# Designing a minibinder against a thioesterase-like protein from Halobacteriales

The surface we are covering combines an exposed β-strand edge, a neighbouring helix with hydrophobic side chains, and an arginine-rich helix off to one side. It belongs to a fluoroacetyl-CoA-specific thioesterase-like domain-containing protein from Halobacteriales. Every structure and outcome here is computed, and none rests on a binding measurement.

Our target: MTDDSDDTDDPLAGVEPGFEYESTREVGEIEPQTVADGVEVAATPEIIGAMEQTVYDGVVPNLPAGHRIVGVRVECDHRAPTPAGEEIRVRIEVEEVDAERGQITSSATVEDEDGVAATGRMRHAVVNREAFAERVRERVDGEFENANAE

Our starting binder, 67 residues long: MKLDYYRFYVLMQLVLKVLKKIFPYVEDGETVRVVIDLEKPKIKINDETNEELQKKMDEAYEEVLKQ

Modelled complex:
């Protein structure tokens, strides 16, 4: 008999501080913002959404089946415009895992061809996918979740 | 049932949509800092509270808690 809690009590057991993940995507294609002289750039909410999606994409595969994450806090320093249509590279690192609260804290860096466009820090909560999906189906008759994360 | 994280997912998407409507773009040499904290709840832009945005967030947060 063991006395530790590794008997599936901790859905975050597979996520460790120091975990890194990165993704790339084109930005500013949907609802760009127009800045001075008519130039179109990616909007700050899209940059935030890219950071959130990158944490999701990196972390969820390390969770037990039936689990996912949702954002509960984001800090974003959006430092430079990225022209519409350009690629960004988003790199995240898990900095802290709070097993008692079921939360992780991650940092992010967003780069484009000109350098760092944004940095961020995020906190996510782990949730049970089956219960989460049931709630979504009951509420959704149209507009919803994943379209806004892009 | 104090926190329902599905409701946080919905709230975050709503806040991002509202933010786009009332909040601008970044220009060279400027930084826009955004803090969205759904647990307190609080939204700050460049260390300041936008009262209209905060009011909408508070209303949505209270509605989510009632469920």
């Amino acid at each position: 008999m063991t006395d530790d809690s590794d008997d599936t009590d901790d859905p975050l057991a597979g996520v460790e501080p120091g975990f890194e993940y990165e993704s790339t995507r084109e930005v500013g294609e949907i609802e760009p913002q127009t800045v001075a002289d008519g130039v179109e750039v990616a909007a700050t909410p899209e940059i935030i959404g890219a950071m959130e999606q990158t944490v999701y994409d990196g972390v969820v595969p390390n969770l037990p089946a039936g689990h996912r994450i949702v954002g509960v806090r984001v800090e974003c320093d959006h430092r430079a415009p990225t022209p519409a249509g350009e690629e960004i590279r988003v790199r995240i690192e898990v900095e802290e895992v709070d097993a008692e609260r079921g939360q992780i804290t991650s940092s992010a860096t967003v780069e484009d061809e000109d350098g760092v466009a944004a940095t961020g820090r995020m906190r996510h909560a782990v949730v049970n996918r089956e219960a989460f999906a049931e709630r979504v189906r009951e509420r959704v008759d149209g507009e919803f979740e994943n379209a806004n994360a892009e | 049932m104090k926190l329902d994280y599905y409701r946080f997912y919905v709230l975050m998407q709503l806040v991002l949509k509202v933010l786009k409507k009332i909040f601008p773009y970044v220009e060279d040499g400027e930084t826009v800092r955004v803090v969205i904290d759904l647990e307190k709840p609080k939204i700050k832009i460049n260390d300041e509270t936008n009262e209209e945005l905060q009011k909408k967030m508070d209303e949505a947060y209270e509605e989510v808690l009632k469920q």

The binder's strand pairs with target Val72 to His78, while its first helix lies alongside. Each candidate mutates the baseline, our best design so far, and is compared with it.

## 1. p.Phe8Tyr + p.Tyr9Phe

Predicted binding is essentially unchanged, so the baseline stays. These mutations shift a hydroxyl between neighbours in the binder's first helix. Position 8 now only grazes target Val72, and position 9 lets go of target Val70, apparently at little cost.

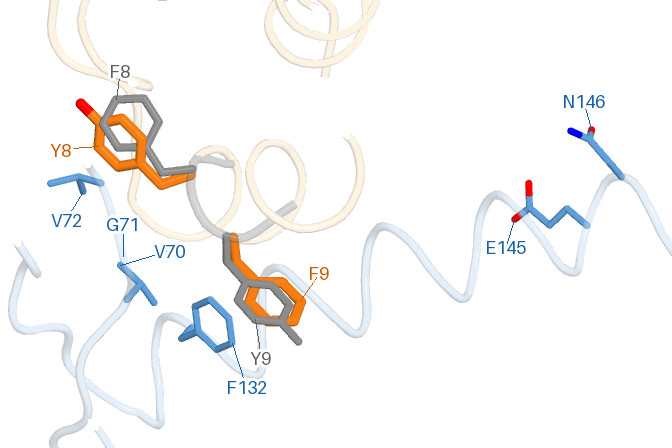
Here are p.Phe8Tyr and p.Tyr9Phe near target Val70 and Val72, with old side chains gray, new ones orange and target residues blue. Dashes in these pictures mark polar contacts in a single prediction; some don't hold up in repeat predictions, and the text doesn't count them.

## 2. p.Phe8Leu + p.Tyr9Arg + p.Glu27Ser + p.Val32Ile

This candidate ranks about level with the baseline and is set aside. Binder Leu8 reaches both target Val70 and Val72, while Arg9 only brushes Val70. In the binder's strand, Ile32 preserves backbone pairing with target His78. Position 8 seems not to require a ring.

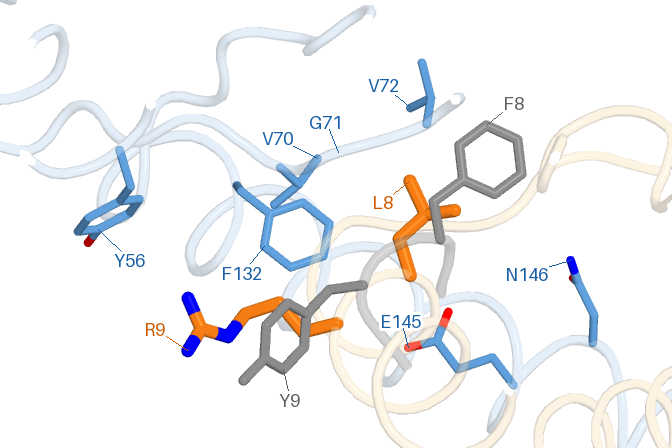
Mutations p.Phe8Leu and p.Tyr9Arg appear near target Val70 and Val72.

## 3. p.Tyr5His + p.Leu38Arg + p.Lys40His + p.Gln67Asp

Predicted affinity falls sharply, and no reliable complex emerges. In the baseline, binder loop residues Tyr5 and Leu38 both cover target Val72. More polar replacements plausibly suit that hydrophobic patch poorly, though we cannot separate the mutations.

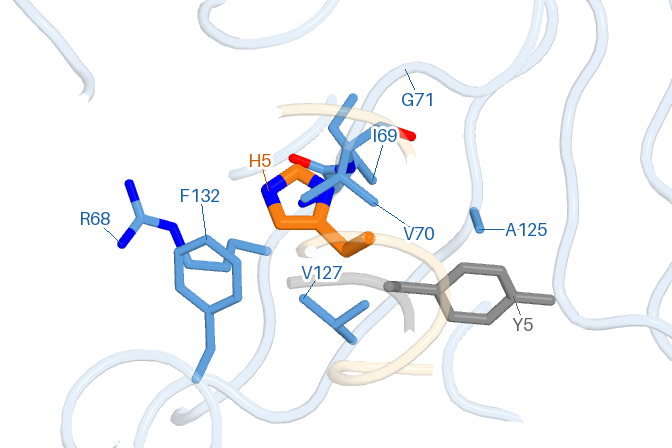
With the variant laid onto the earlier pose, p.Tyr5His appears near target Val70, Ala125 and Val127.

## 4. p.Tyr5Met + p.Leu16Val + p.Val34Glu + p.Leu38Tyr

These mutations are expected to reduce affinity greatly, and the binder's placement becomes uncertain. Leu16 in its helix and Val34 in its strand normally meet at target Ile48. Shortening one and charging the other could undo that packing, but the two loop mutations may also contribute.

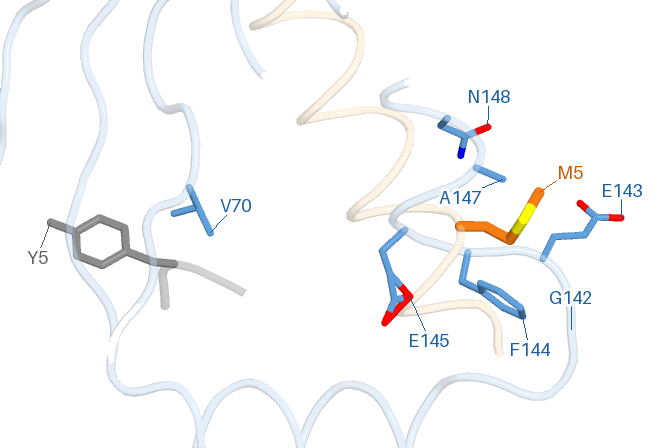
Superimposing the variant on the earlier pose shows p.Tyr5Met with target Val70 and Phe144.

## 5. p.Tyr6Thr + p.Met12Tyr + p.Leu16Asp + p.Ile36Glu

The candidate ranks far lower, without a trustworthy pose. Binder Leu16 had rested against target Pro45 and Ile48, and Ile36 against target Val74. Burying carboxylates there is probably costly, and Thr6 also lacks the ring that met target Phe132.

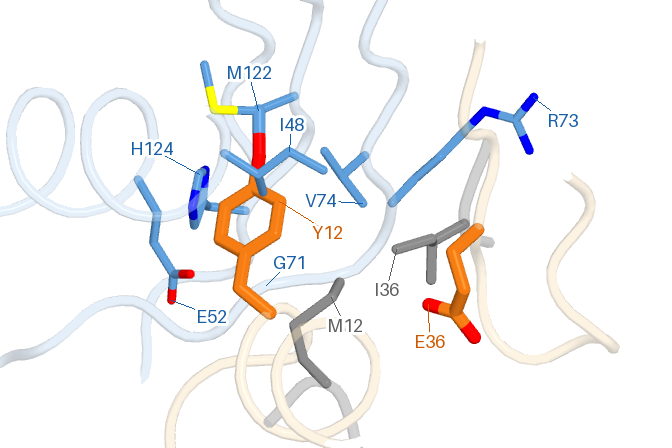
We see p.Met12Tyr and p.Ile36Glu near target Ile48, Glu52 and Val74.

## 6. p.Phe8Tyr + p.Tyr9Phe + p.Lys20Arg + p.Val32Leu

Predicted binding is improved, and all four mutations enter the baseline. Binder Arg20, in the first helix, retains lysine's salt bridge and hydrogen bond to target Glu31. The longer Leu32 keeps its pairing with target His78 and newly reaches target Thr44. Since the aromatic swap alone was neutral, positions 20 and 32 are the likelier contributors.

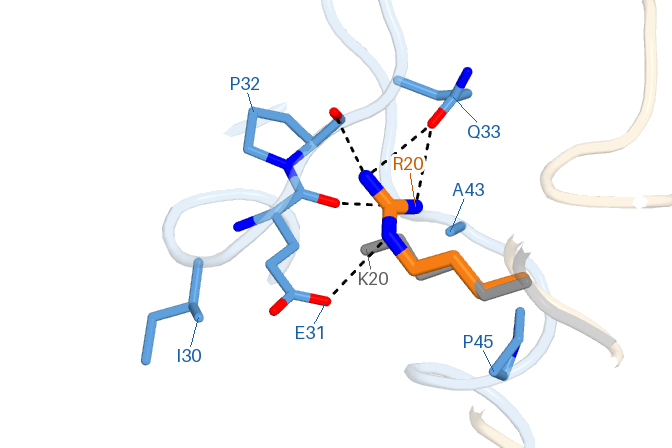
Mutation p.Lys20Arg is shown beside target Glu31, Ala43 and Pro45.

## 7. p.Asp4Glu + p.Tyr5Trp + p.Glu27Phe + p.Leu32Val

Here predicted affinity falls, and we keep the baseline. Binder Trp5 holds target Val127 but loses Ala125, and returning to Val32 gives up target Thr44. Either loss could matter, while Glu4 and Phe27 offer little contact in return.

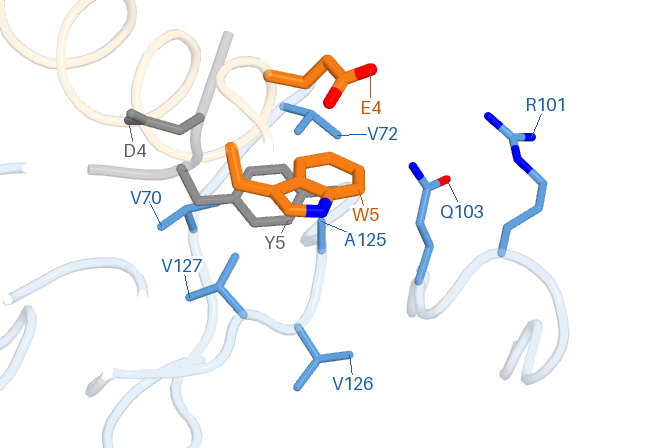
This view shows p.Asp4Glu and p.Tyr5Trp with target Val72, Ala125 and Val127.

## 8. p.Tyr5Glu + p.Met12Tyr

Predicted binding is reduced. Binder Glu5 trades packing against target Ala125 and Val127 for a salt bridge to Arg68, while Tyr12 reaches target Glu52. Binder Leu16 also slips off target Ile48. The new contacts seem a poor exchange for hydrophobic cover.

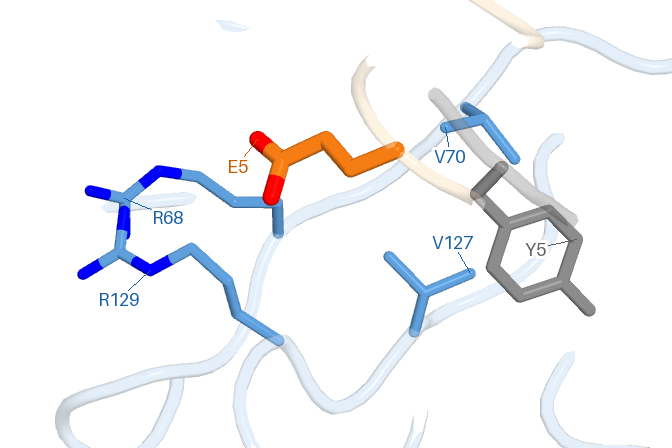
With the old binder laid onto the new pose, p.Tyr5Glu appears near target Arg68 and Val127.

## 9. p.Arg20Glu + p.Asp37Leu + p.Leu38Arg + p.Leu65Phe

We see a steep fall in predicted affinity, with no dependable pose. Binder Glu20 would face its former partner, target Glu31, with a like charge, and Leu37 cannot form a salt bridge with target Arg73. Position 38 again brings charge to a hydrophobic site. Any of these could be responsible.

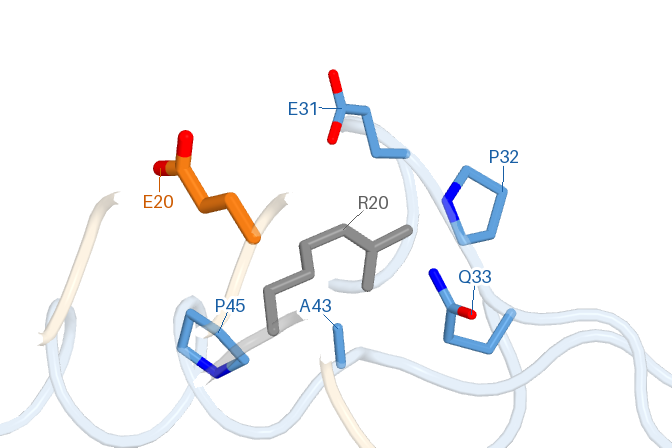
Mutation p.Arg20Glu is drawn with target Glu31 and Pro45.

## 10. p.Tyr5Glu + p.Met12Tyr + p.Thr31Ile + p.Val34Ile

This combination ranks lower. Binder Tyr12 hydrogen-bonds to target Glu52, Ile31 moves from target Asp77 to Arg79, and Ile34 adds target Thr44. These contacts do not rescue the pair from candidate 8, and Glu5 again misses target Ala125.

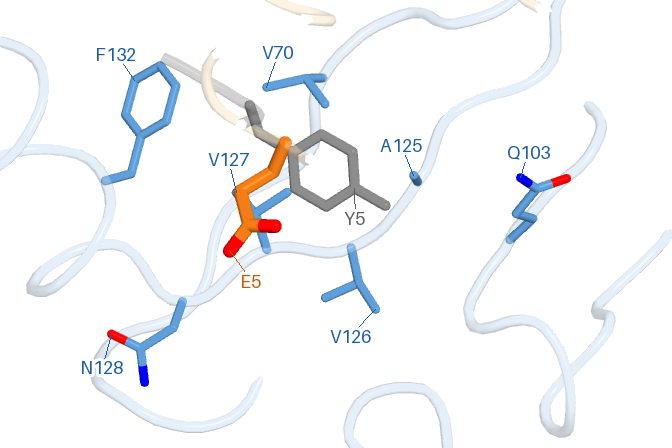
Here p.Tyr5Glu sits near target Val127 and Phe132.

## 11. p.Asp4Trp + p.Leu19Trp

A large reduction in affinity is predicted. Binder Trp4 finds no stable partner, while Trp19 in the helix spreads from target Pro45 onto Thr44 and Ile48. Its bulk may crowd its neighbours, because binder Leu16 loses target Ile48 and Arg20 loses its salt bridge.

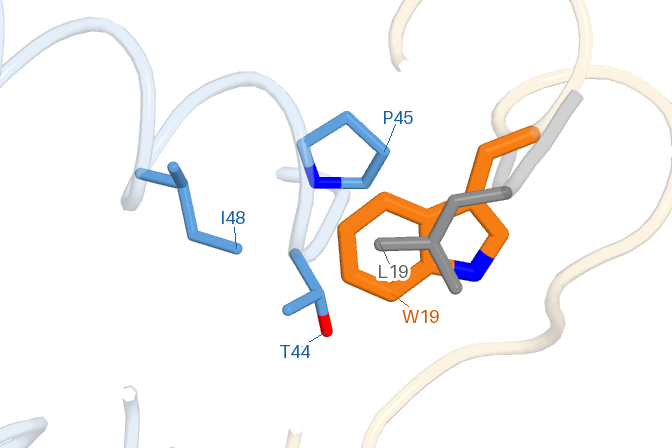
Mutation p.Leu19Trp faces target Thr44, Pro45 and Ile48.

## 12. p.Tyr6Phe + p.Arg7Asp + p.Val26Pro + p.Leu32Glu

Together these are expected to reduce affinity. Binder Asp7 replaces an unfavourable like-charge encounter with a salt bridge to target Arg135, and Phe6 and Pro26 broaden their contacts. However, Glu32 swaps packing against target Thr44 for a hydrogen bond, and binder Leu16 loses target Ile48, which may outweigh those gains.

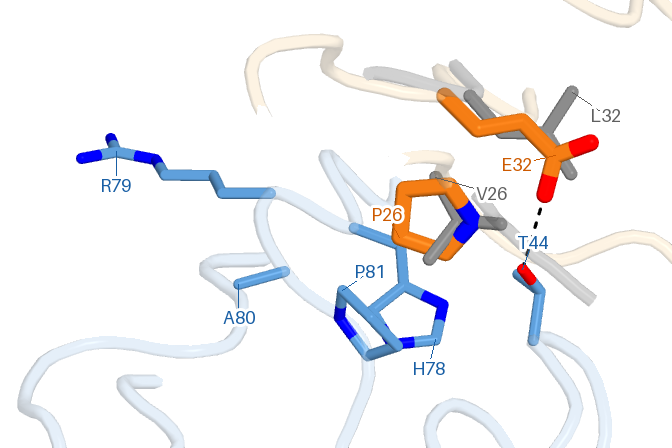
Mutations p.Val26Pro and p.Leu32Glu appear with target Thr44, His78 and Pro81.

## 13. p.Gln13Pro + p.Thr31Ile

Predicted affinity rises, and this becomes our baseline. Binder Ile31, just before the strand, spans target Asp77 and Arg79, where threonine reached only Asp77. Its hydrocarbon may suit the nonpolar stems of those side chains.

Position 13 makes no lasting target contact before or after, but proline could bend the binder's helix. That would fit the shifts nearby, as binder Tyr5 gains target Val72 and a hydrogen bond to Gln103, and Phe9 settles against target Val70. Neither mutation is tested alone.

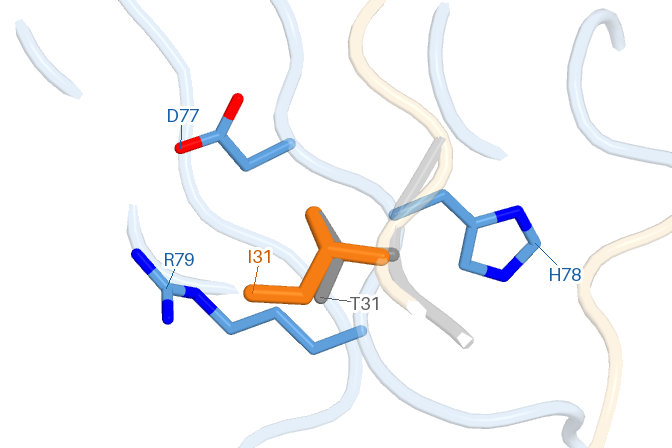
Here p.Thr31Ile lies beside target Asp77, His78 and Arg79.

## 14. p.Arg7Tyr + p.Arg20Thr + p.Ile31Leu + p.Arg33Tyr

Predicted binding is greatly reduced. In this baseline, binder Arg20 forms a salt bridge with target Glu46 and hydrogen-bonds to the backbone of target Ile30 and Glu31. Threonine does neither, and binder Tyr33 forfeits the salt bridge to target Asp77. Since Leu31 keeps its partners, the lost polar contacts are the likelier cause.

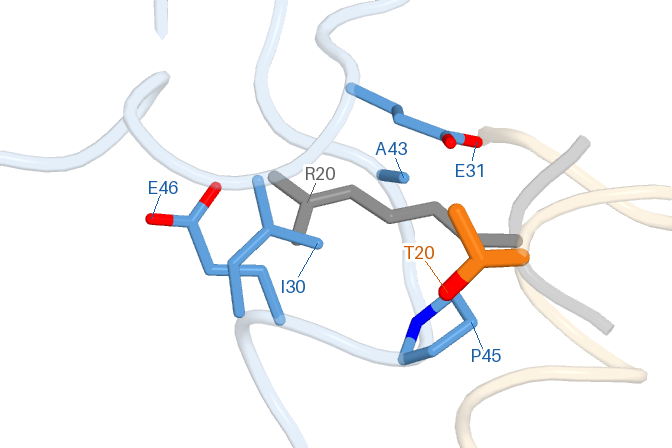
Mutation p.Arg20Thr is shown with target Ile30, Glu31 and Glu46.

## 15. p.Arg20Pro + p.Pro24Gln + p.Ile31Gln + p.Arg33His

This candidate ranks much lower. Binder Pro20 touches only target Pro45, Gln31 keeps target Arg79 but loses Asp77, and His33 offers Asp77 a hydrogen bond in place of a salt bridge. Removing these two arginines again looks costly, though their effects remain entangled with the rest.

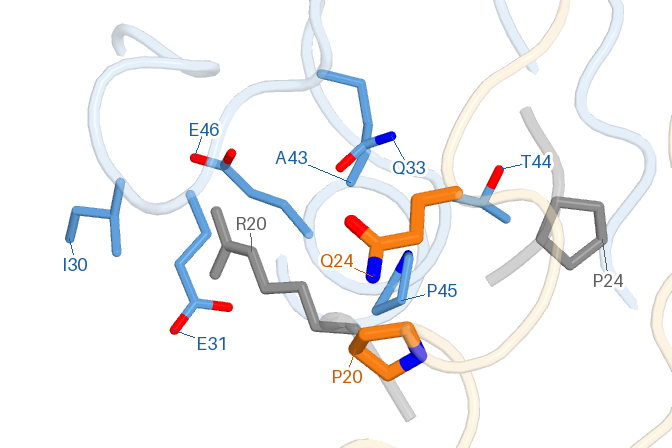
We see p.Arg20Pro and p.Pro24Gln near target Glu31, Gln33 and Pro45.

## 16. p.Val26Pro + p.Leu38Glu

Predicted affinity drops steeply. Binder Pro26 exchanges target Pro81 for Arg79, while Glu38 loses both packing and backbone pairing with target Val72. Binder Tyr8 and Phe9 also leave target Val70, suggesting that this end of the interface loosens.

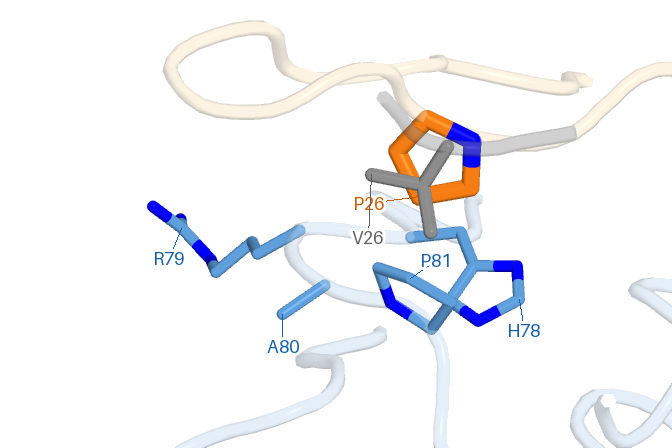
Mutation p.Val26Pro is drawn against target His78, Arg79, Ala80 and Pro81.

## What this target wants

Candidate 13 is our best design, with a confidently modelled interface, and it ranks far higher than the start. It carries p.Phe8Tyr + p.Tyr9Phe + p.Gln13Pro + p.Lys20Arg + p.Thr31Ile + p.Val32Leu.

Its sequence: MKLDYYRYFVLMPLVLKVLRKIFPYVEDGEILRVVIDLEKPKIKINDETNEELQKKMDEAYEEVLKQ

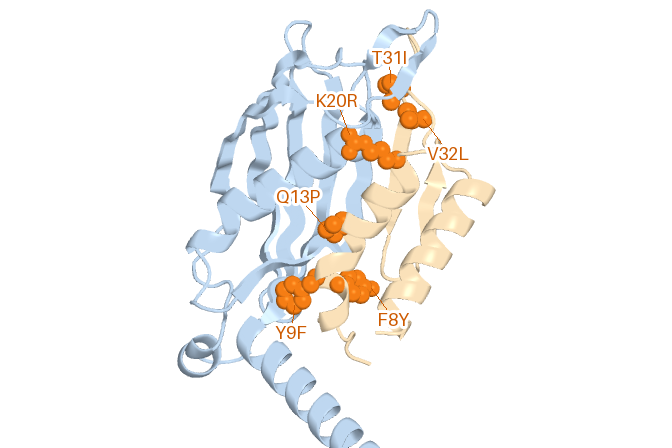
The final complex shows the target in pale blue, the binder in pale orange and the mutated side chains as orange spheres.

The predictions favor a binder strand whose positions 32, 34, 36 and 38 pair with target His78, Cys76, Val74 and Val72 and carry aliphatic side chains. They also favor binder Leu16 against target Pro45 and Ile48, Ile31 across target Asp77 and Arg79, and Tyr5 near target Val72 and Ala125. Positions 8 and 9 seem more tolerant.

Around that core, the preferred charges complement the target: binder Arg20 by target Glu31 and Glu46, binder Arg33 by target Asp77, and binder Asp37 by target Arg73. The predictions argue against carboxylates in the hydrophobic core, extra bulk at position 19, and replacing Tyr5, Arg20 or Leu38, although all these lessons come from mutations made in combination.